# Mutating a minibinder against the IS200 transposase

The target is transposase IS200 from Clostridia.

Target sequence: MPRIPRLKKGEYCTYHVIQRGNERKNIFLDDRDKQRFLDTLASIKDRFNCKFYAYCLMNNHVHLVVDTNGSDISQIMKSLNVSYVMYFNRKYERCGHLFQDRFKSEVIDNDQYLLEVTRYIHLNPVQANMVKDAAHYPWSSYAVYTGGEDQLQNLVDTSLVLKYFSDHYAKACRKYIEYVQRGTEAENDGEQRPAILDFPDAEDEAIREPASNLGPMSLIEAIADEYSLQVSDLTSKRTPHTAARNDAIKQIKRRCNLGLRDIGTLFGGLSESAVSKILKG

Starting binder sequence: MARRERIDAEAVHERLRERFPGEDEELVDDFLDLFYIAADLGDPEDFLAGLESGAPELAGGNPARKEIVREAIRLYREALDEVRRRNRRR

Here is the predicted structure of the unmutated complex.
């Protein structure tokens, strides 16, 4: 009998997640621990029908890029953490929390930012002086992006990032290698870093939208109610309520994973260009 | 190669929910995800041992939650024993 997918109770959103060991302690003590974490990620992907765009397993923290695909990020992370902690505590005969109580997360709401976060994650072992070249760190998704084998079959979905570089896979991989290498060079004009590195520590509520199993129109209705507006006030092409409409578009993009054309249709026939401008602002 | 039967996480969860109707639905529903992951990883004894050692943390000092965790362990072990009996008869 085929497995029944988990009912979707969350939102469509892509997150950069950082989960750190309590008191910055190591969460991986040997390579088998890292492999167990990856095996757990594969089970999480199947259970929640989510997508992982990138990962890096450092010794005392992990970086993940997770497309929730309608699942609740807090439930994904809870199940992942509890499952791994039970393994870790049993293997090393300890009890209690392994991870800090709150994971850090930031919404990735545009493709350019996704590229920047993905490069940052793959360069983390280089920046930590663990390896000189991202290609030499075995516990990240870099190899999958560069034409190597995915050791956990289909764990990482590279297509969204790679198609930015080329429609041809081999060419896209070569361009991604160049992109990552440029991130290590002085031509980045000193020590400027992407804003994503300044994740908020408290009040993660803007990143953790309420869980919803509602369709796009039902979500628009809920948003309109929040603003004390009618649905038509948000979905009219020439609405005077542009701030509320723009916020609704951003929420729909995060929570429903619709393309720009489909979003434009929902909001009175806005062009893809208009929607794209709104999502950037 | 022949596929062996695995624990049916949804069946175990349904039994847990029936035992604690309307009680701590969040914890009971969390167990569905945990049972699924445990069945998928294919190491049920390790999962049970981890759940036993982690039970105080899951319960958070709450006696009602402790009872739910204890019953989850019992039901999963029963399901494991049944699956093992069926696999031996093949």
């Amino acid at each position: 009998m085929p497995r029944i997918p988990r009912l979707k109770k969350g939102e469509y959103c892509t997150y950069h997640v950082i989960q750190r060991g309590n008191e910055r302690k190591n969460i991986f003590l040997d390579d088998r621990d890292k492999q167990r974490f990856l095996d757990t990620l594969a089970s999480i992907k199947d259970r929640f029908n989510c997508k992982f765009y990138a990962y890096c397993l450092m010794n005392n923290h992990v970086h993940l890029v997770v497309d929730t695909n309608g699942s609740d990020i807090s439930q994904i992370m809870k199940s992942l953490n509890v499952s791994y902690v039970m393994y870790f505590n049993r293997k090393y005969e300890r009890c209690g929390h392994l991870f800090q109580d709150r994971f850090k997360s930031e919404v990735i709401d545009n493709d350019q930012y996704l590229l920047e976060v993905t490069r940052y994650i793959h360069l983390n072992p280089v920046q930590a002086n663990m390896v000189k070249d991202a290609a030499h760190y075995p516990w990240s998704s870099y190899a999958v992006y560069t034409g190597g084998e995915d050791q956990l079959q289909n764990l990482v979905d590279t297509s969204l990032v790679l198609k930015y570089f080329s429609d041809h896979y081999a060419k896209a991989c070569r361009k991604y290698i160049e992109y990552v290498q440029r991130g290590t060079e002085a031509e980045n004009d000193g020590e400027q870093r992407p804003a994503i590195l300044d994740f908020p520590d408290a009040e993660d509520e803007a990143i953790r939208e309420p869980a919803s199993n509602l369709g796009p129109m039902s979500l628009i209705e809920a948003i309109a109610d929040e603003y004390s507006l009618q649905v038509s006030d948000l979905t009219s092409k020439r609405t005077p309520h542009t701030a509320a409409r723009n916020d609704a578009i951003k929420q729909i993009k995060r929570r429903c994973n619709l393309g720009l054309r489909d979003i434009g249709t929902l909001f009175g026939g806005l062009s893809e260009s208009a929607v794209s401008k709104i999502l950037k602002g | 190669m022949a596929r062996r039967e695995r624990i049916d996480a949804e069946a175990v969860h349904e039994r847990l929910r029936e035992r604690f109707p309307g009680e701590d639905e969040e914890l009971v529903d969390d167990f569905l995800d945990l049972f699924y992951i445990a069945a998928d990883l294919g190491d049920p004894e390790d999962f049970l041992a981890g759940l036993e050692s982690g039970a105080p943390e899951l319960a958070g000092g709450n006696p009602a939650r402790k009872e739910i965790v204890r019953e989850a362990i019992r039901l999963y072990r029963e399901a494991l024993d049944e699956v093992r009996r069926r696999n031996r008869r093949r």

All structures and effects described here are computed rather than measured.

## D46G

Problem: Binder Asp46, in helix 3, lies against target Arg90 and forms a salt bridge with it. What does D46G do?

Solution: The mutation is predicted to strengthen binding and is carried forward. Gly46 has no lasting target contact, but binder Asp43 gains a salt bridge with target Arg36. Removing one acidic side chain may let its neighbor settle into a better position.

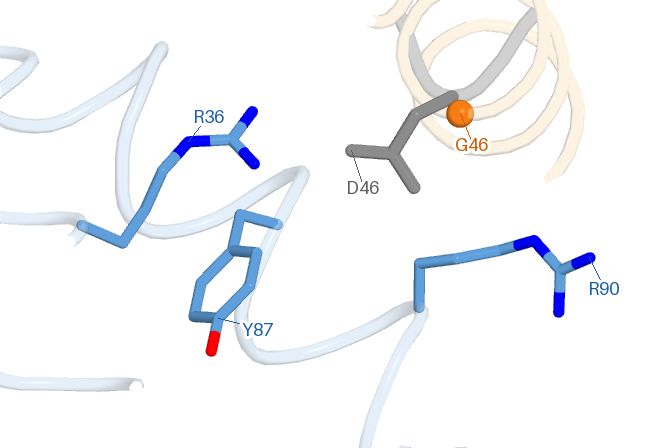
D46G near target Arg36, Tyr87 and Arg90, with the old side chain gray, the new one orange and target residues blue. In every panel, a dashed line is a polar contact in that particular model; the description keeps to bonds found in a majority of the models.

## I7V

Problem: Binder Ile7 sits in a loop and makes no consistent contact with the target. How does I7V fare?

Solution: It comes out far behind in the prediction and is dropped. The mutant cannot be placed confidently on the target. The contacts do not explain this, though isoleucine may support the binder's own fold.

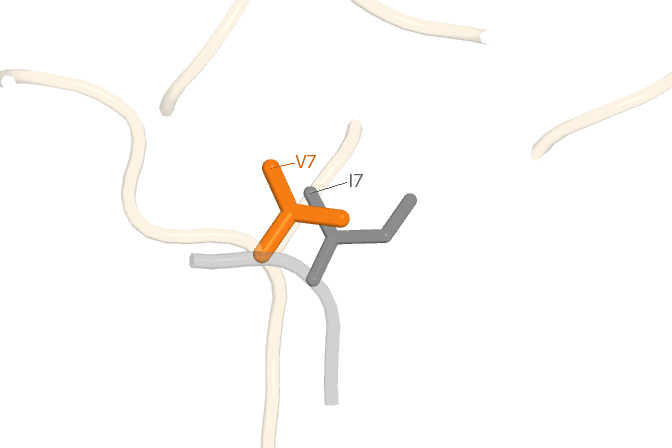
I7V, with no target residue near enough to draw.

## Y36A+E57M

Problem: Binder Tyr36, in helix 2, rests on target Arg47. Binder Glu57, in helix 3, touches target Gly96 and hydrogen-bonds to its backbone. What follows from Y36A+E57M?

Solution: Predicted binding is improved, and both mutations are kept. The binder shifts on the target, with Ala36 still against Arg47 and Met57 meeting target Val85 and His97. Binder Asp43 gains a salt bridge with target Arg90, while binder Asp33 leaves target Phe48. Methionine plausibly suits the nonpolar valine, but neither mutation can be credited alone.

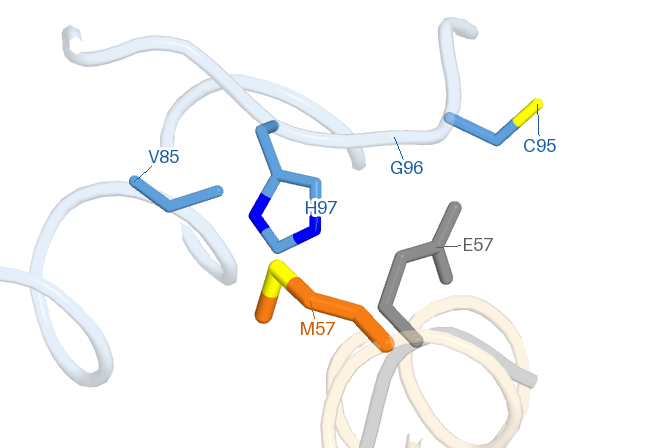
E57M beside target Val85, Cys95, Gly96 and His97.

## S53R

Problem: Binder Ser53, in helix 3, has no regular partner on the target. What is the effect of S53R?

Solution: Predicted binding is essentially unchanged, so serine stays. Arg53 reaches target Asn89 and Glu93 and hydrogen-bonds to the backbone of target Arg94. Binder Asp33 gains a hydrogen bond to target Ser79, but binder Asp43 loses its bridge to target Arg36. The gains and the loss may cancel.

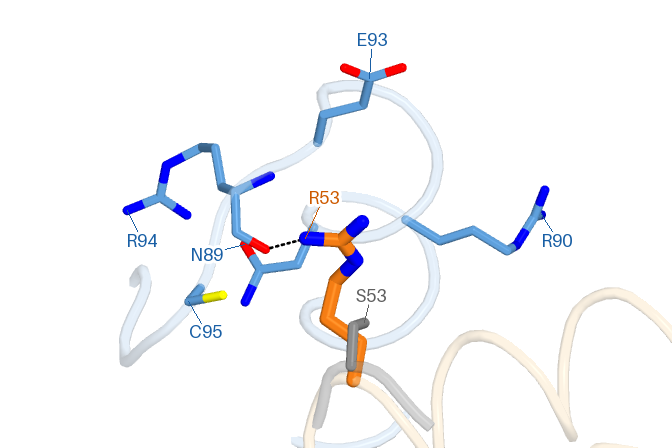
S53R with target Asn89, Arg90, Glu93, Arg94 and Cys95.

## L51F

Problem: Binder Leu51, in helix 3, packs against target Met86. How does L51F compare with the best design so far?

Solution: It is predicted to weaken binding and is set aside. Phe51 still touches Met86, but the binder moves, suggesting that the rigid ring fits less comfortably than leucine.

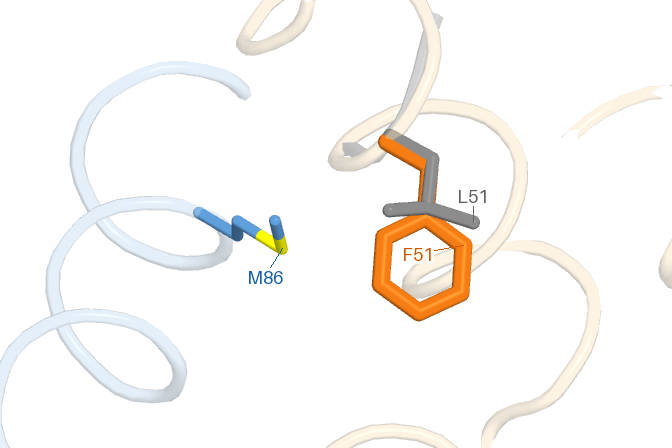
L51F at target Met86, with the old binder overlaid on the new pose.

## A36S+F47M

Problem: Binder Ala36 contacts target Arg47, and binder Phe47, in helix 3, contacts target Met86. What does A36S+F47M change?

Solution: The prediction stays about level, and neither mutation is kept. Both new residues retain the old partners, and helix 2 adds contacts with target Lys78, Ser79 and Ser83. Serine is still small and methionine still hydrophobic, which may explain why the pair is tolerated.

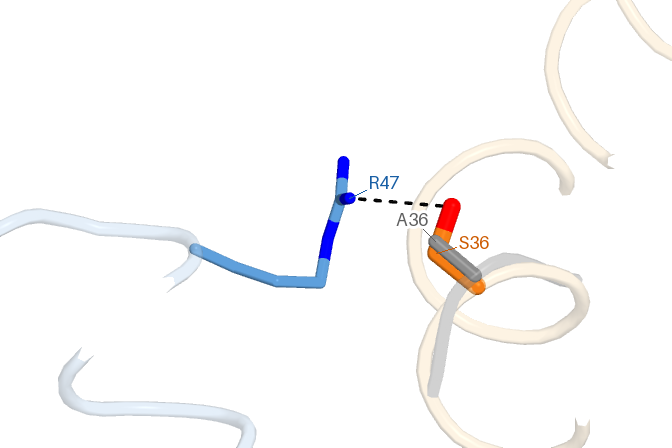
A36S next to target Arg47.

## L51I

Problem: L51I replaces binder Leu51, which leans on target Met86, with its isomer. What happens?

Solution: Predicted binding is reduced, so leucine remains. Ile51 also contacts Met86, but it branches closer to the backbone and is less favorable in helices. Together with L51F, this suggests that shape matters here as well as hydrophobicity.

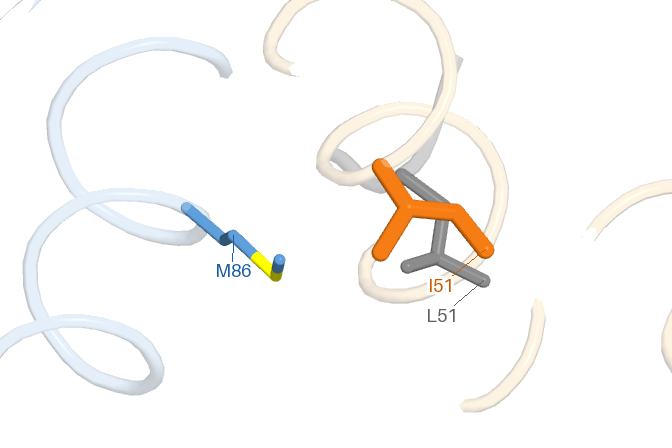
L51I against target Met86.

## E26M+I37D

Problem: In helix 2, binder Glu26 forms a salt bridge with target Lys78, and binder Ile37 lies against target Ser43. How does E26M+I37D turn out?

Solution: This mutant falls far behind in the prediction and is discarded. No reliable binding arrangement emerges. Losing a charge pair and putting a charge into a packed site could each be costly, but their effects cannot be separated.

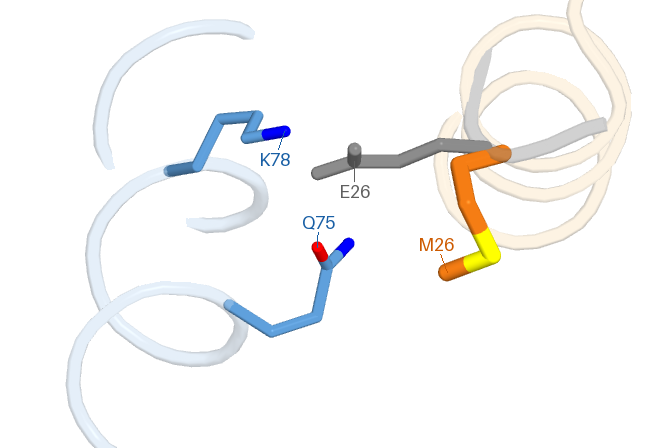
E26M near target Gln75 and Lys78, with the mutant overlaid on the earlier pose.

## A49N

Problem: Binder Ala49, in helix 3, sits against target Arg90. What does A49N bring?

Solution: It is predicted to weaken binding greatly and is not retained. Asn49 still meets Arg90, and binder Asp33 gains a hydrogen bond to target Ser79, so the contacts do not explain the drop. Asparagine may be too large here or may unsettle the helix.

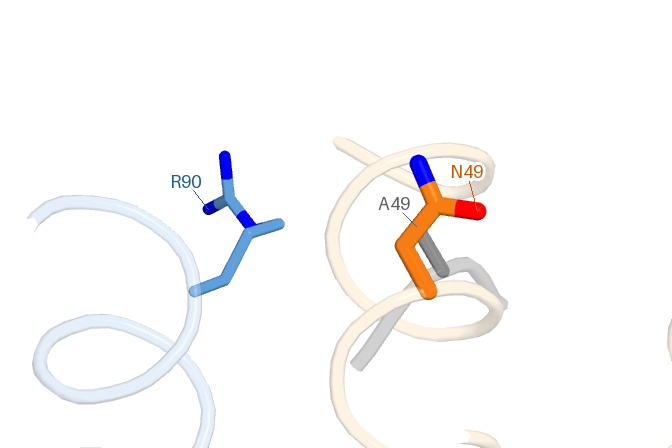
A49N beside target Arg90, with the old binder overlaid on the new pose.

## D43Y

Problem: Binder Asp43, in a loop, forms salt bridges with target Arg36 and Arg90. What is the result of D43Y?

Solution: Predicted binding is sharply reduced, and aspartate stays. Tyr43 lies against Arg36 but forms neither bridge. Binder Leu41 loses contact with target Arg36, and binder Leu51 with target Met86, although helix 2 gains contacts elsewhere. A bulky neutral ring probably suits this positively charged spot poorly.

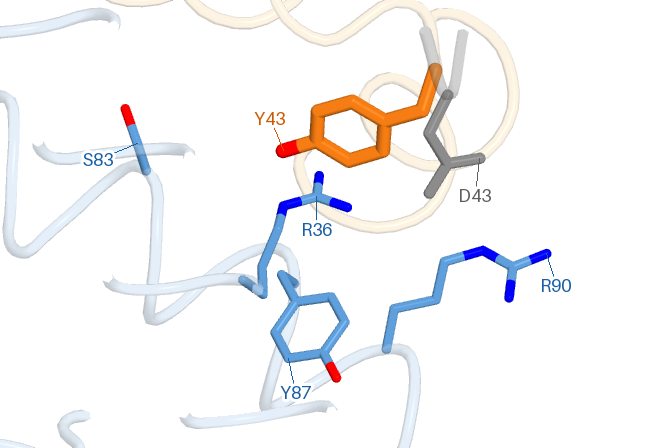
D43Y among target Arg36, Ser83, Tyr87 and Arg90.

## F47Y+A49F

Problem: Binder Phe47 touches target Met86, and binder Ala49 touches target Arg90. Where does F47Y+A49F land?

Solution: Far behind the best design so far in the prediction, so both mutations are dropped. Each new ring keeps the old partner, and binder Asp30 and Asp33 gain contacts with target Lys78 and Phe48, respectively. Crowding at position 49 would fit the A49N result, but the tyrosine hydroxyl could also be responsible.

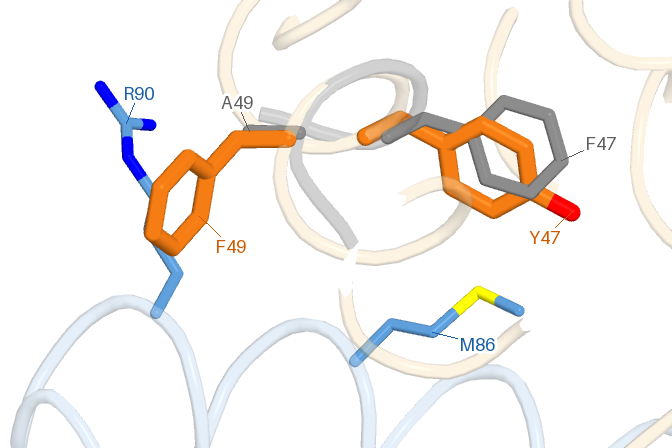
F47Y+A49F with target Met86 and Arg90, the old binder overlaid on the new pose.

## D33E

Problem: Binder Asp33, in helix 2, forms a salt bridge with target Arg47 and a hydrogen bond with target Gln75. How does D33E perform?

Solution: The mutation is predicted to weaken binding and is left out. Glu33 keeps the bridge and touches target Phe48, but loses the hydrogen bond. Despite added helix 2 contacts with target Lys78 and Ser83, the longer side chain seems to position its charge less well.

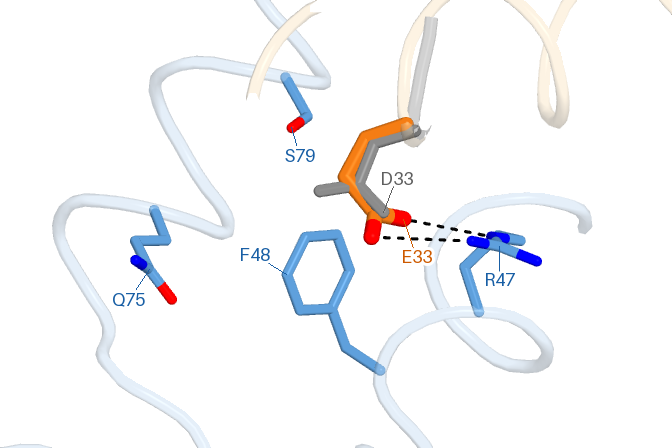
D33E among target Arg47, Phe48, Gln75 and Ser79.

## G54N

Problem: Binder Gly54, in helix 3, has no persistent target contact. What comes of G54N?

Solution: The mutant comes out ahead in the prediction and becomes the best design so far. Asn54 packs against target Met86 and hydrogen-bonds to target Asn89. Binder Asp33, Leu34 and Met57 gain contacts with target Ser79, Ser83 and Gly96, respectively, while binder Asp43 loses its bridge to target Arg36. The amide likely fills vacant space while finding a polar partner.

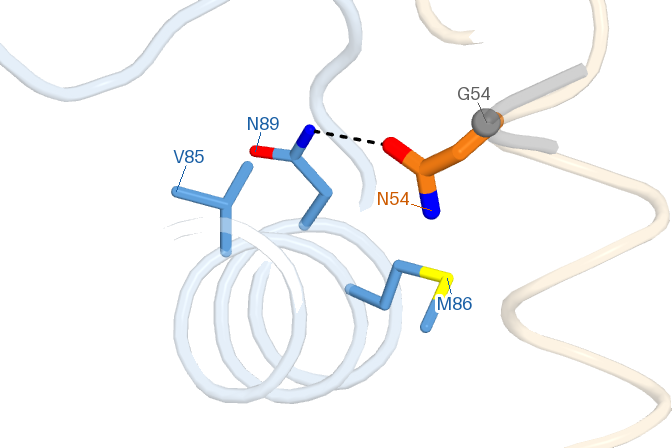
G54N with target Val85, Met86 and Asn89.

## A64E

Problem: Binder Ala64, in helix 4, makes no sustained contact with the target. What does A64E do?

Solution: Predicted binding is much the same, and alanine is retained. Glu64 finds no partner either, probably because it lies away from the interface.

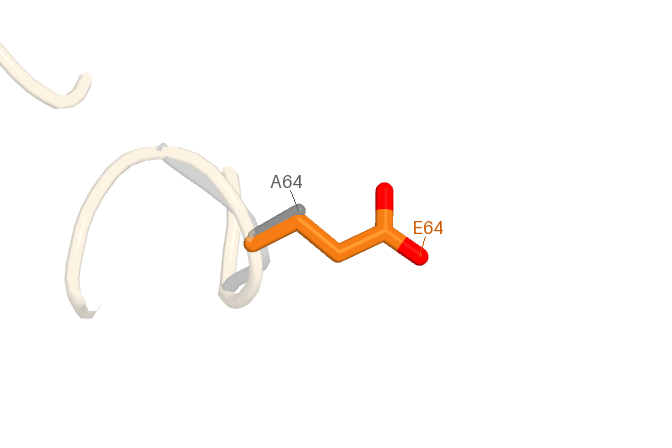
A64E, with the old binder overlaid on the new pose and no target residue near enough to draw.

## D33N+F47D

Problem: Binder Asp33 lies against target Arg47, forms a salt bridge with it and hydrogen-bonds to target Ser79. Binder Phe47 rests on target Met86. How does D33N+F47D fare?

Solution: Predicted binding is reduced, and the pair is not adopted. Asn33 only grazes target Phe48 and Ser79, while Asp47 trades Met86 for a salt bridge with target Arg36. That bridge apparently fails to offset the losses, though neither mutation is tested alone.

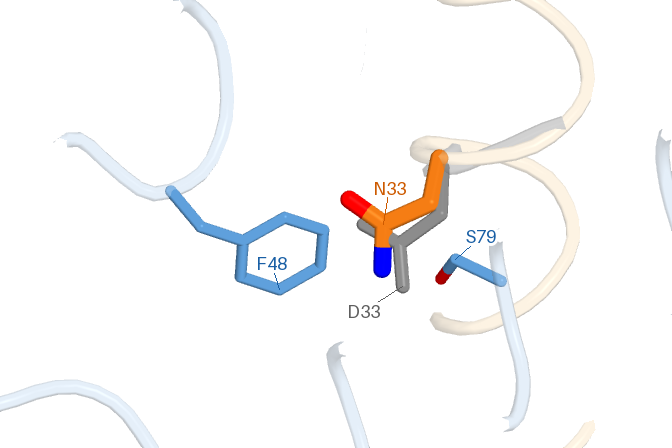
D33N near target Phe48 and Ser79, with the old binder overlaid on the new pose.

## The final design

The best design overall carries Y36A+D46G+G54N+E57M. It is predicted to bind far better than the starting design, and its interface is modelled with confidence.

Final binder sequence: MARRERIDAEAVHERLRERFPGEDEELVDDFLDLFAIAADLGDPEGFLAGLESNAPMLAGGNPARKEIVREAIRLYREALDEVRRRNRRR

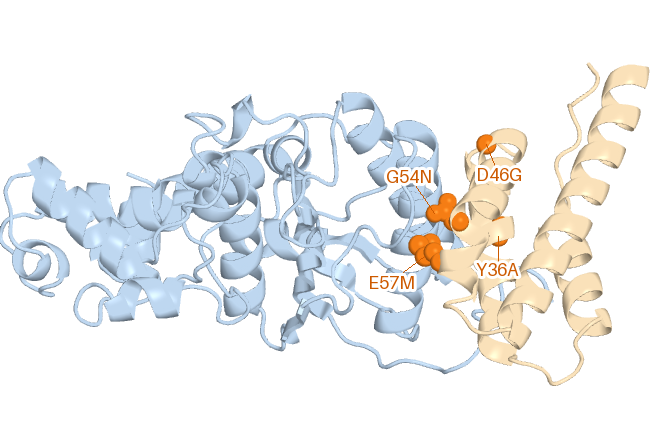
The final complex, with the target pale blue, the binder pale orange and the mutated side chains as orange spheres.

## What this target wants from a binder

Along binder helix 2, the predictions favor acidic side chains facing the target's positive charges: Glu26 with Lys78, Asp30 with Arg6 and Lys78, and the short Asp33 with Arg47. Binder Leu34, Ile37 and Leu41 supply nonpolar packing against target Val82, Ser83, Ser43 and Arg36, and binder Asp40 hydrogen-bonds to target Ser43.

Along helix 3, they favor surrounding target Met86 with binder Phe47, Leu51 and Asn54, the last also bonding to target Asn89. Binder Ala49 suits target Arg90, and glycine is preferred over aspartate at binder position 46. Binder Met57, against target Val85 and His97, is favored in combination with Ala36.

The predictions argue against enlarging binder Ala49, reshaping Leu51, lengthening Asp33, replacing Asp43 with tyrosine, or shortening Ile7 even though it has no steady target contact. Extra contacts alone do not ensure better predicted binding.